The starting design was a nanobody with no settled place on its target, a heavy metal-binding protein from Actinomycetes (possibly just one domain of it). All structures here were computed, and every binding outcome was inferred from them rather than measured.

Target sequence: MTHVTFSTTGFTCPSCVKKIEKTVGRLAGVDDVAVMFNANKVRVTFDETAQQADTIARTIADLGYPVTATSRPVAV

Starting nanobody: QVQLQESGGGLVQAGGSLRLSCAASGSTDGIKRTGWYRQAPGKQRELLASINSNGYAGYADSVKDRFTISRDNAKNTVYLQINSLKPEDTAVYYCNSVRADYEYNRRQYWGQGTQVTVSS

A model of the two together, with the target as the first chain:
Amino acid sequence: MTHVTFSTTGFTCPSCVKKIEKTVGRLAGVDDVAVMFNANKVRVTFDETAQQADTIARTIADLGYPVTATSRPVAV
Amino acid sequence: QVQLQESGGGLVQAGGSLRLSCAASGSTDGIKRTGWYRQAPGKQRELLASINSNGYAGYADSVKDRFTISRDNAKNTVYLQINSLKPEDTAVYYCNSVRADYEYNRRQYWGQGTQVTVSS
């Protein structure tokens, strides 16, 4: 399992939280998604054999929330 | 500790359907994801479908049209409905749960597997 934090922009309203949680949570192999609205961060835990951080970052960006940084992966 | 028990496998003709069940017991409160995998002889185990702690389901592209994962929290049971079965779906199907004991401490639990055999 791998834990990654994505730094984002464009959080303008609370609906961003549900949209990201729903869309990222529907990706295969995702354990959980935590959107930190006030910190402009998204924390994701996932199965690295079935999912990639780049795919998750692209998914967040495609929703309209550019990803400005990706943390080092942490094995969990 | 979490124990997983699969059921619902068997022999079925092509085009048929089965519903697989994964009953969880033990310390289930911390489960973050439950998924279904399969492994055919000579092949690597592959993720088919998963349902996460927020309740969202994800599917592998190869099965998204035919398989549906669902969860009954009252029974601590996750189901995989497998429709329009083909001979290439023949495999042992495994249930897997990921439990978080602490923020950075994840443990995986596997069932014993249930055989699905699809005849033409």

Residues are numbered sequentially along each chain, not by an antibody scheme. Each mutant was built on, and compared with, the best design so far, the incumbent.

Benchmarked against the starting design, the Y56M mutant ranked lower for predicted binding. It traded an aromatic ring in CDR2 for a flexible thioether, but neither design docked convincingly, so no particular contact could be blamed.

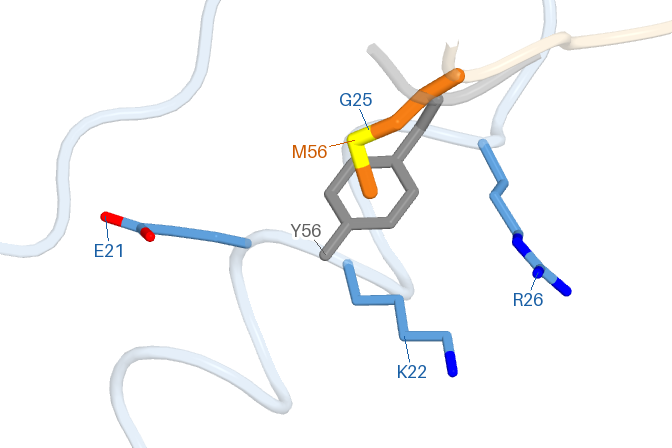
Y56M near target E21, K22, G25 and R26, with the old side chain gray, the new one orange and target residues blue. Only one of the repeated predictions is pictured each time, with dashes for its possible hydrogen bonds; the text counts only contacts that most of the models share.

With Y56H, the modelled interaction with the target suffered. Histidine kept a ring at this position, though a smaller, more polar one, and the placement stayed uncertain.

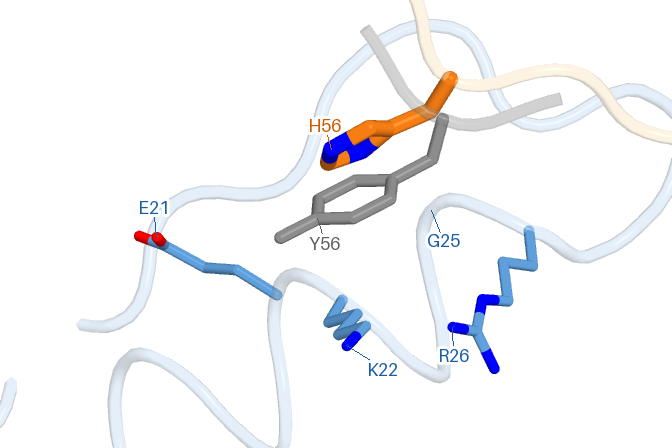
Y56H with target E21, K22, G25 and R26.

The modelled complex suggested that K32W+Y56F loosened binding. A bulky indole replaced a CDR1 lysine while the CDR2 tyrosine lost its hydroxyl. No reliable pose emerged, and the two effects could not be separated.

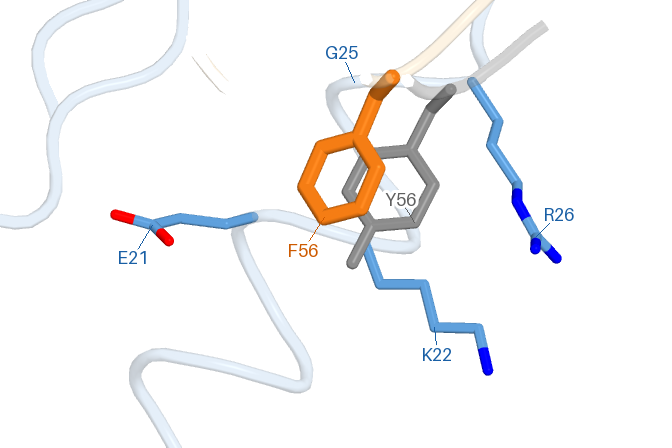
Y56F with target E21, K22, G25 and R26.

When R106Y was applied, contact with the target was expected to weaken. CDR3 gave up a positive charge for an aromatic ring, again with no trustworthy interface to explain the result.

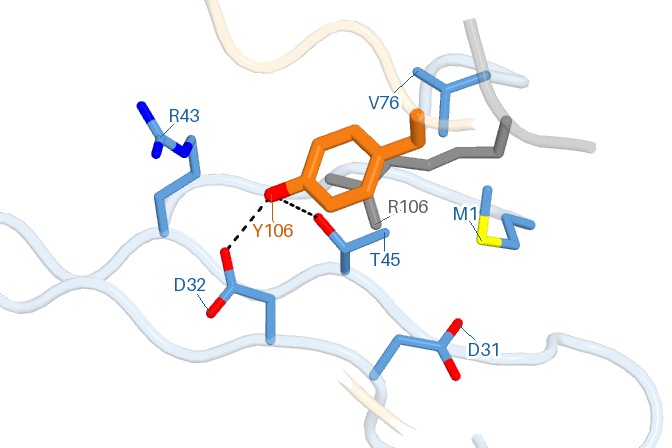
R106Y with target M1, D31, D32, R43, T45 and V76.

The Y59I+R106K changes decreased the binder's predicted affinity. Lysine preserved the CDR3 charge and isoleucine replaced a CDR2 ring, but the nanobody remained unsettled, and either change could have been responsible.

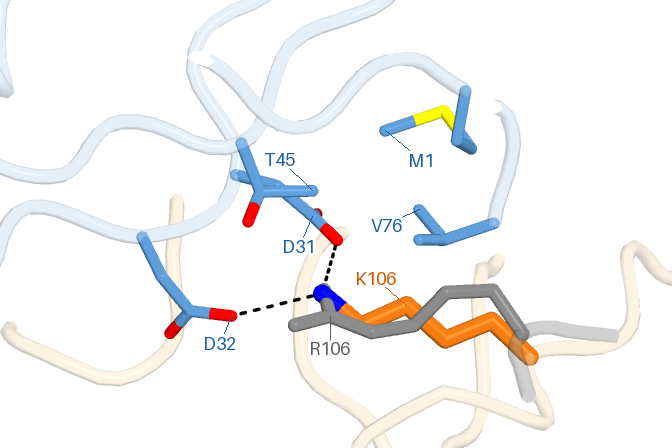
R106K with target M1, D31, D32, T45 and V76.

The Y104N+N105V mutant was predicted to engage the target more strongly than the starting design did, and it became the incumbent. There was now a credible pose, with binder Y56 on a target helix and binder R33 and R106 at an acidic strand. Yet neither new CDR3 residue touched the target consistently, so the pair may have acted through the shape of the loop.

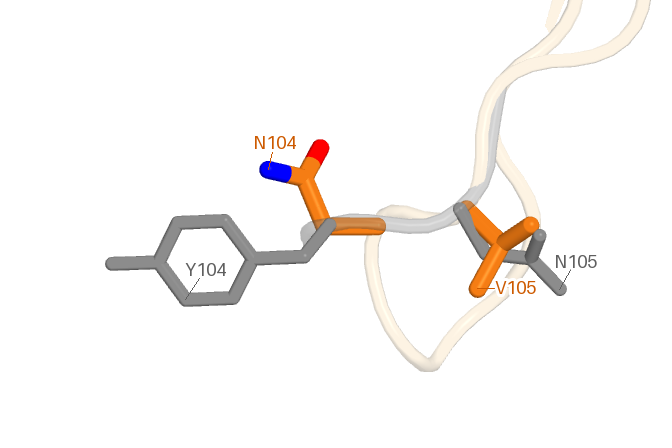
Y104N+N105V, with the old binder laid onto the new pose and no target residue close enough to draw.

Set against this incumbent, the K32N mutant ranked lower for predicted binding. The CDR1 lysine had only grazed target D31 and D32, but with asparagine the pose became uncertain. In this setting, its charge may have helped draw the loop toward the aspartates.

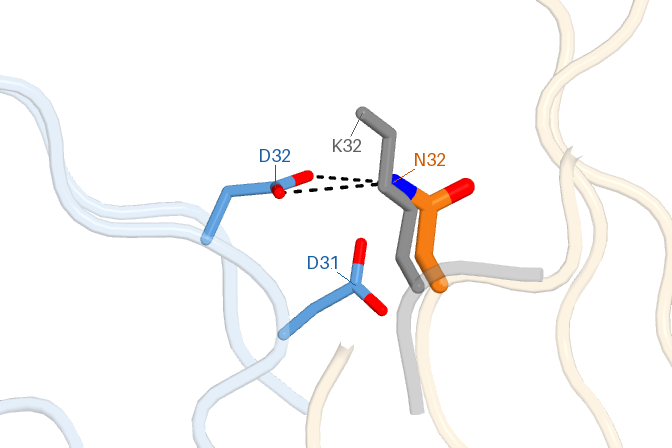
Binder K32N with target D31 and D32.

The computed interaction suffered with A57Y+Y59D. In CDR2, A57 had brushed target R26 and Y59 had brushed target A28, and the mutant had no dependable pose. Added bulk by the helix or a carboxylate by a nonpolar loop residue could each account for that.

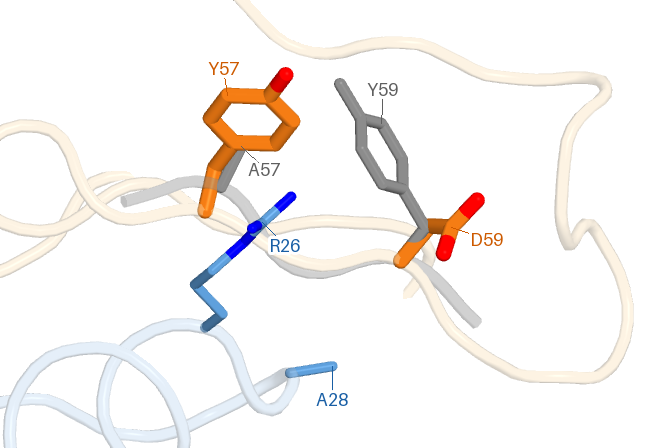
A57Y+Y59D with target R26 and A28.

The model suggested that E103I left binding about the same, and it was not kept. Neither glutamate nor isoleucine at this CDR3 position made a lasting target contact, which fitted the indifference to charge.

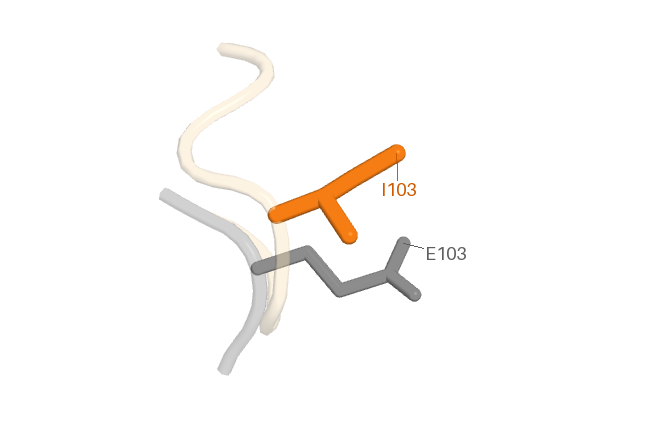
E103I, with no target residue close enough to draw.

With Y56G, contact with the target was expected to weaken. The tyrosine had lain against K22, G25 and R26 of the target helix, and without it the placement grew doubtful. A target glycine leaves a flat patch that a ring can cover, so removing the side chain probably cost useful packing.

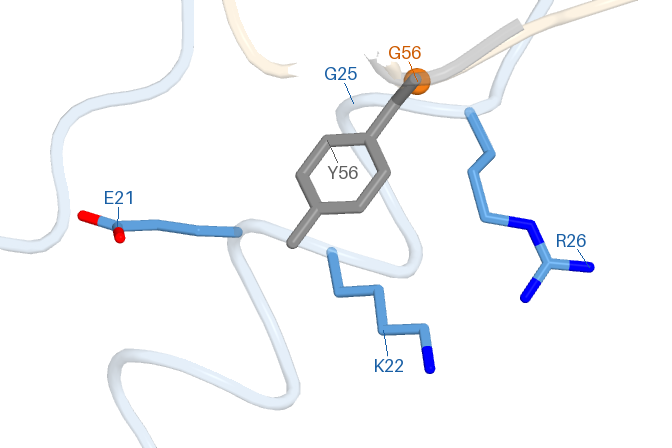
Y56G with target E21, K22, G25 and R26.

The K32R+D101R changes hardly altered the binder's predicted affinity, and the incumbent stayed. Where lysine had made glancing contact, binder R32 formed a salt bridge with target D32, and binder E103 gained one with target R43. Position 101 in CDR3 made no stable contact either way. Exposed ion pairs often barely repay the cost of shedding water, which may be why these brought no gain.

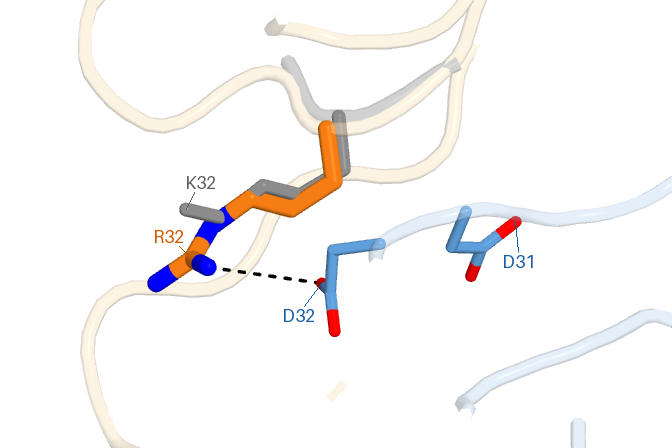
Binder K32R with target D31 and D32.

The Y59N+R106L mutant was predicted to engage the target far less strongly than the incumbent did. Binder R106 had packed against target M1, T45 and V76 while forming salt bridges with target D31 and D32, whereas Y59 had only skimmed target A28. The pose fell apart. Leucine cannot pair with a carboxylate, making it the likelier cause, though it was not tested alone.

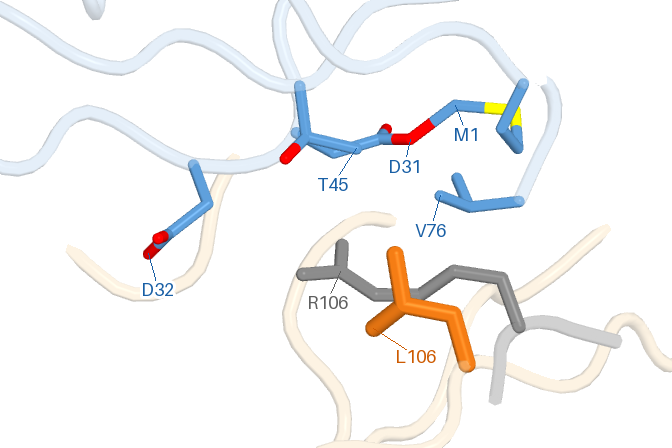
R106L with target M1, D31, D32, T45 and V76.

Benchmarked against the incumbent, R33H+Y59D ranked far lower for predicted binding. In CDR1, R33 had rested on target G29 and D31 and formed a salt bridge with the latter, and the mutant no longer docked reliably. Histidine may have fitted that spot poorly, but Y59D, which removed the ring near target A28, had also been part of an earlier losing pair.

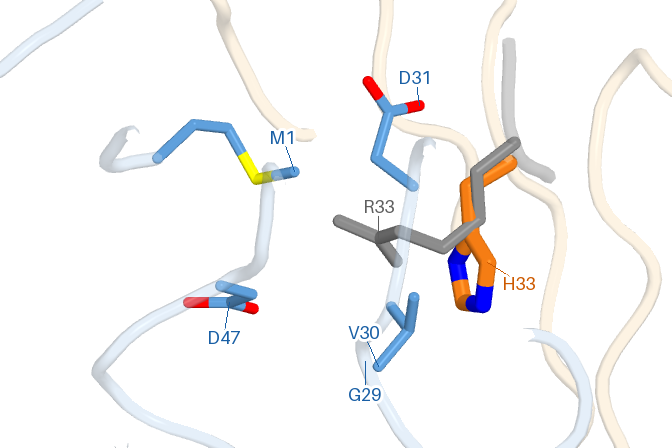
R33H with target M1, G29, V30, D31 and D47.

When Y56H was tried on this incumbent, the modelled interaction suffered badly. The packing on target K22, G25 and R26 gave way to an uncertain pose. A ring alone was evidently not enough, and tyrosine's larger face probably covered the helix better.

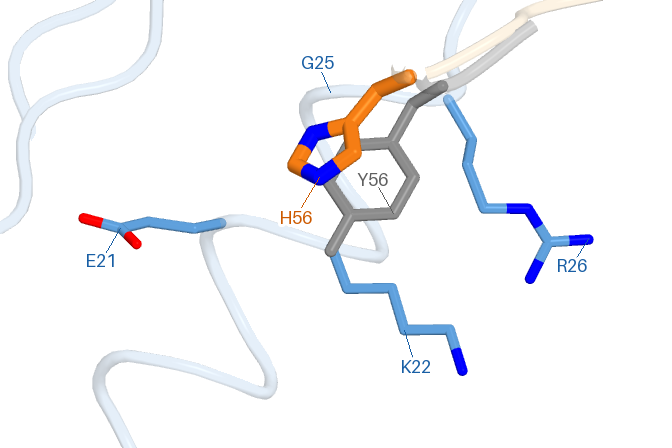
Y56H on the newer incumbent, with target E21, K22, G25 and R26.

The modelled complex suggested that R33E greatly loosened binding. The arginine's salt bridge with target D31 and its packing on target G29 disappeared along with any secure placement. Repulsion between the new carboxylate and that aspartate was the natural reading.

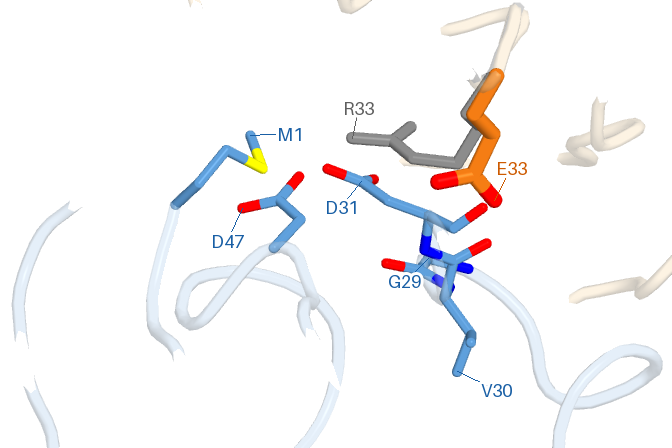
R33E laid onto the earlier design's pose, with target M1, G29, V30, D31 and D47.

When A57D+R106H was applied, contact with the target was expected to weaken sharply. An aspartate near target R26 might have seemed complementary, but no convincing pose survived. Histidine is short and mostly neutral, and probably could not span from target M1, T45 and V76 to the aspartates as R106 had, although A57D may have shared the blame.

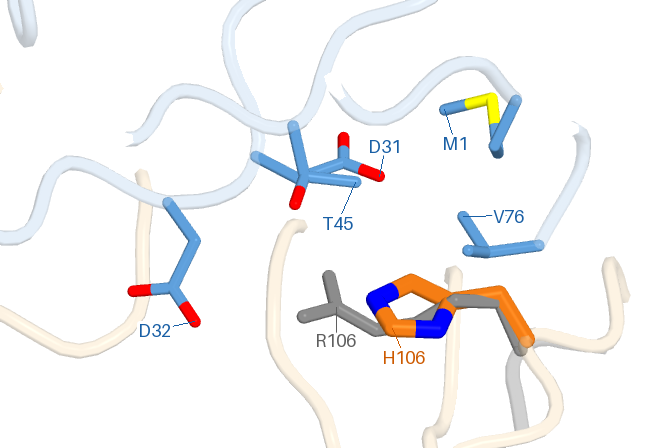
R106H with target M1, D31, D32, T45 and V76.

The K32N+R33S changes greatly increased the binder's predicted affinity, and this mutant became the incumbent. The lysine's light touch and the arginine's salt bridge were replaced by N32 and S33, each hydrogen bonding to and packing on target D31. Binder S53 gained a hydrogen bond to target D32, while binder E103 made a backbone hydrogen bond to target H3 and packed on target R43. Binder R106 lost its salt bridge with target D32.

Short, neutral donors seemed to let the nanobody seat more closely against the strand, so a positive charge at binder position 33 was not essential after all. Since K32N alone had lost ground, the gain came either from R33S or from the two together.

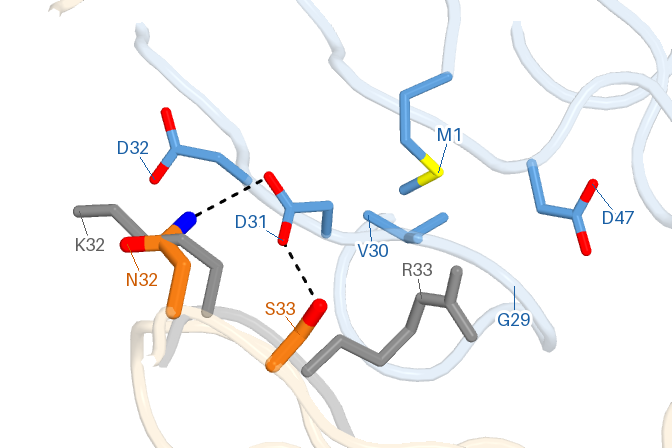
Binder K32N+R33S with target M1, G29, V30, D31, D32 and D47.

On this background, the R106Y mutant was predicted to engage the target far less strongly than the incumbent did. The arginine had still packed on target M1, T45 and V76 and paired with target D31, and with tyrosine the docking became unreliable. The site appeared to need both a long aliphatic stem and a charged tip.

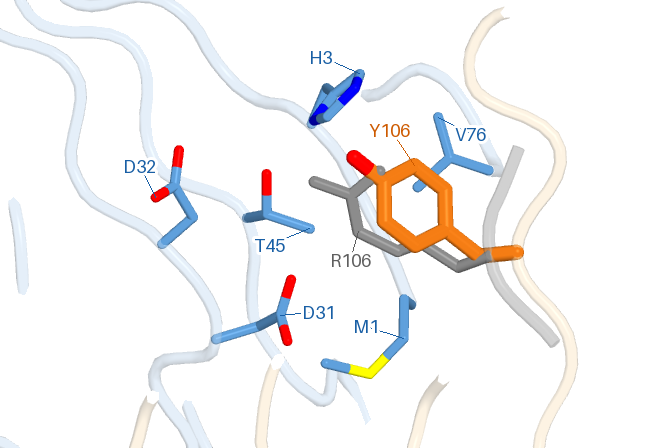
R106Y laid onto the earlier design's pose, with target M1, H3, D31, D32, T45 and V76.

Compared with the incumbent, the T34N mutant ranked higher for predicted binding and was kept. Neither residue at this CDR1 position held a target contact, and neighbouring N32 lost its packing on target D31 while keeping its hydrogen bond. The contacts did not explain the gain.

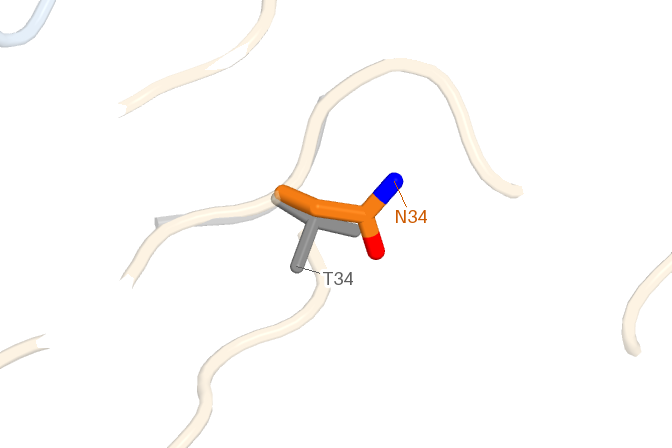
T34N, with no target residue close enough to draw.

The best design overall was therefore K32N+R33S+T34N+Y104N+N105V, which had a confidently modelled interface and ranked far above the start for predicted binding.

Final nanobody: QVQLQESGGGLVQAGGSLRLSCAASGSTDGINSNGWYRQAPGKQRELLASINSNGYAGYADSVKDRFTISRDNAKNTVYLQINSLKPEDTAVYYCNSVRADYENVRRQYWGQGTQVTVSS

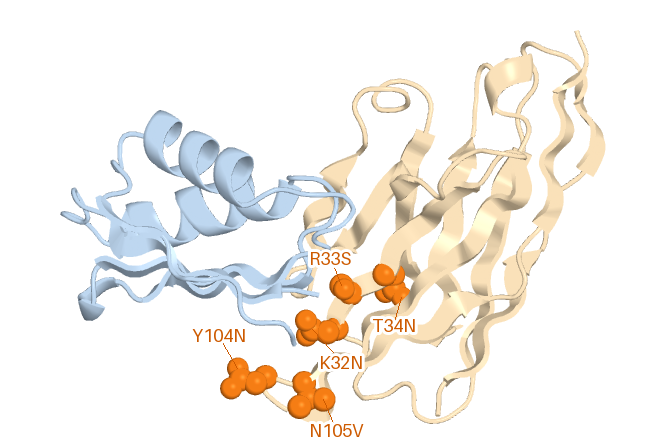
The whole final complex, with the target pale blue, the binder pale orange and side chains that differ from the start as orange spheres.

The predictions favored a binder organized around target D31 and D32, meeting them mainly with small polar side chains. Binder N32 and S33 hydrogen bonded to target D31 and binder N52 packed on it. Binder S53 bonded to its backbone and to target D32, while binder S50 reached the backbone of target G29. On either side, the models preferred tyrosine at binder position 56, lying across target E21, K22, G25 and R26, and arginine at 106, packing on target M1, T45 and V76 and pairing with target D31.

Around that core, binder V98 packed on target M1, binder E103 and N104 hydrogen bonded to target H3, and E103 formed a salt bridge with target R43. In the framework, Y37 hydrogen bonded to target D47, and L47 covered target A28 and A50. These supporting contacts were largely untested in the final pose.

The predictions argued against replacing binder Y56 or R106, putting an acid at binder position 33, or adding salt bridges for their own sake. Changes at binder 57 and 59 also fared poorly, though only ever in pairs. The favored arrangement was a close, hydrogen-bonded fit to the acidic strand, flanked by a broad ring on the helix and a long arginine reaching toward the target's chain ends.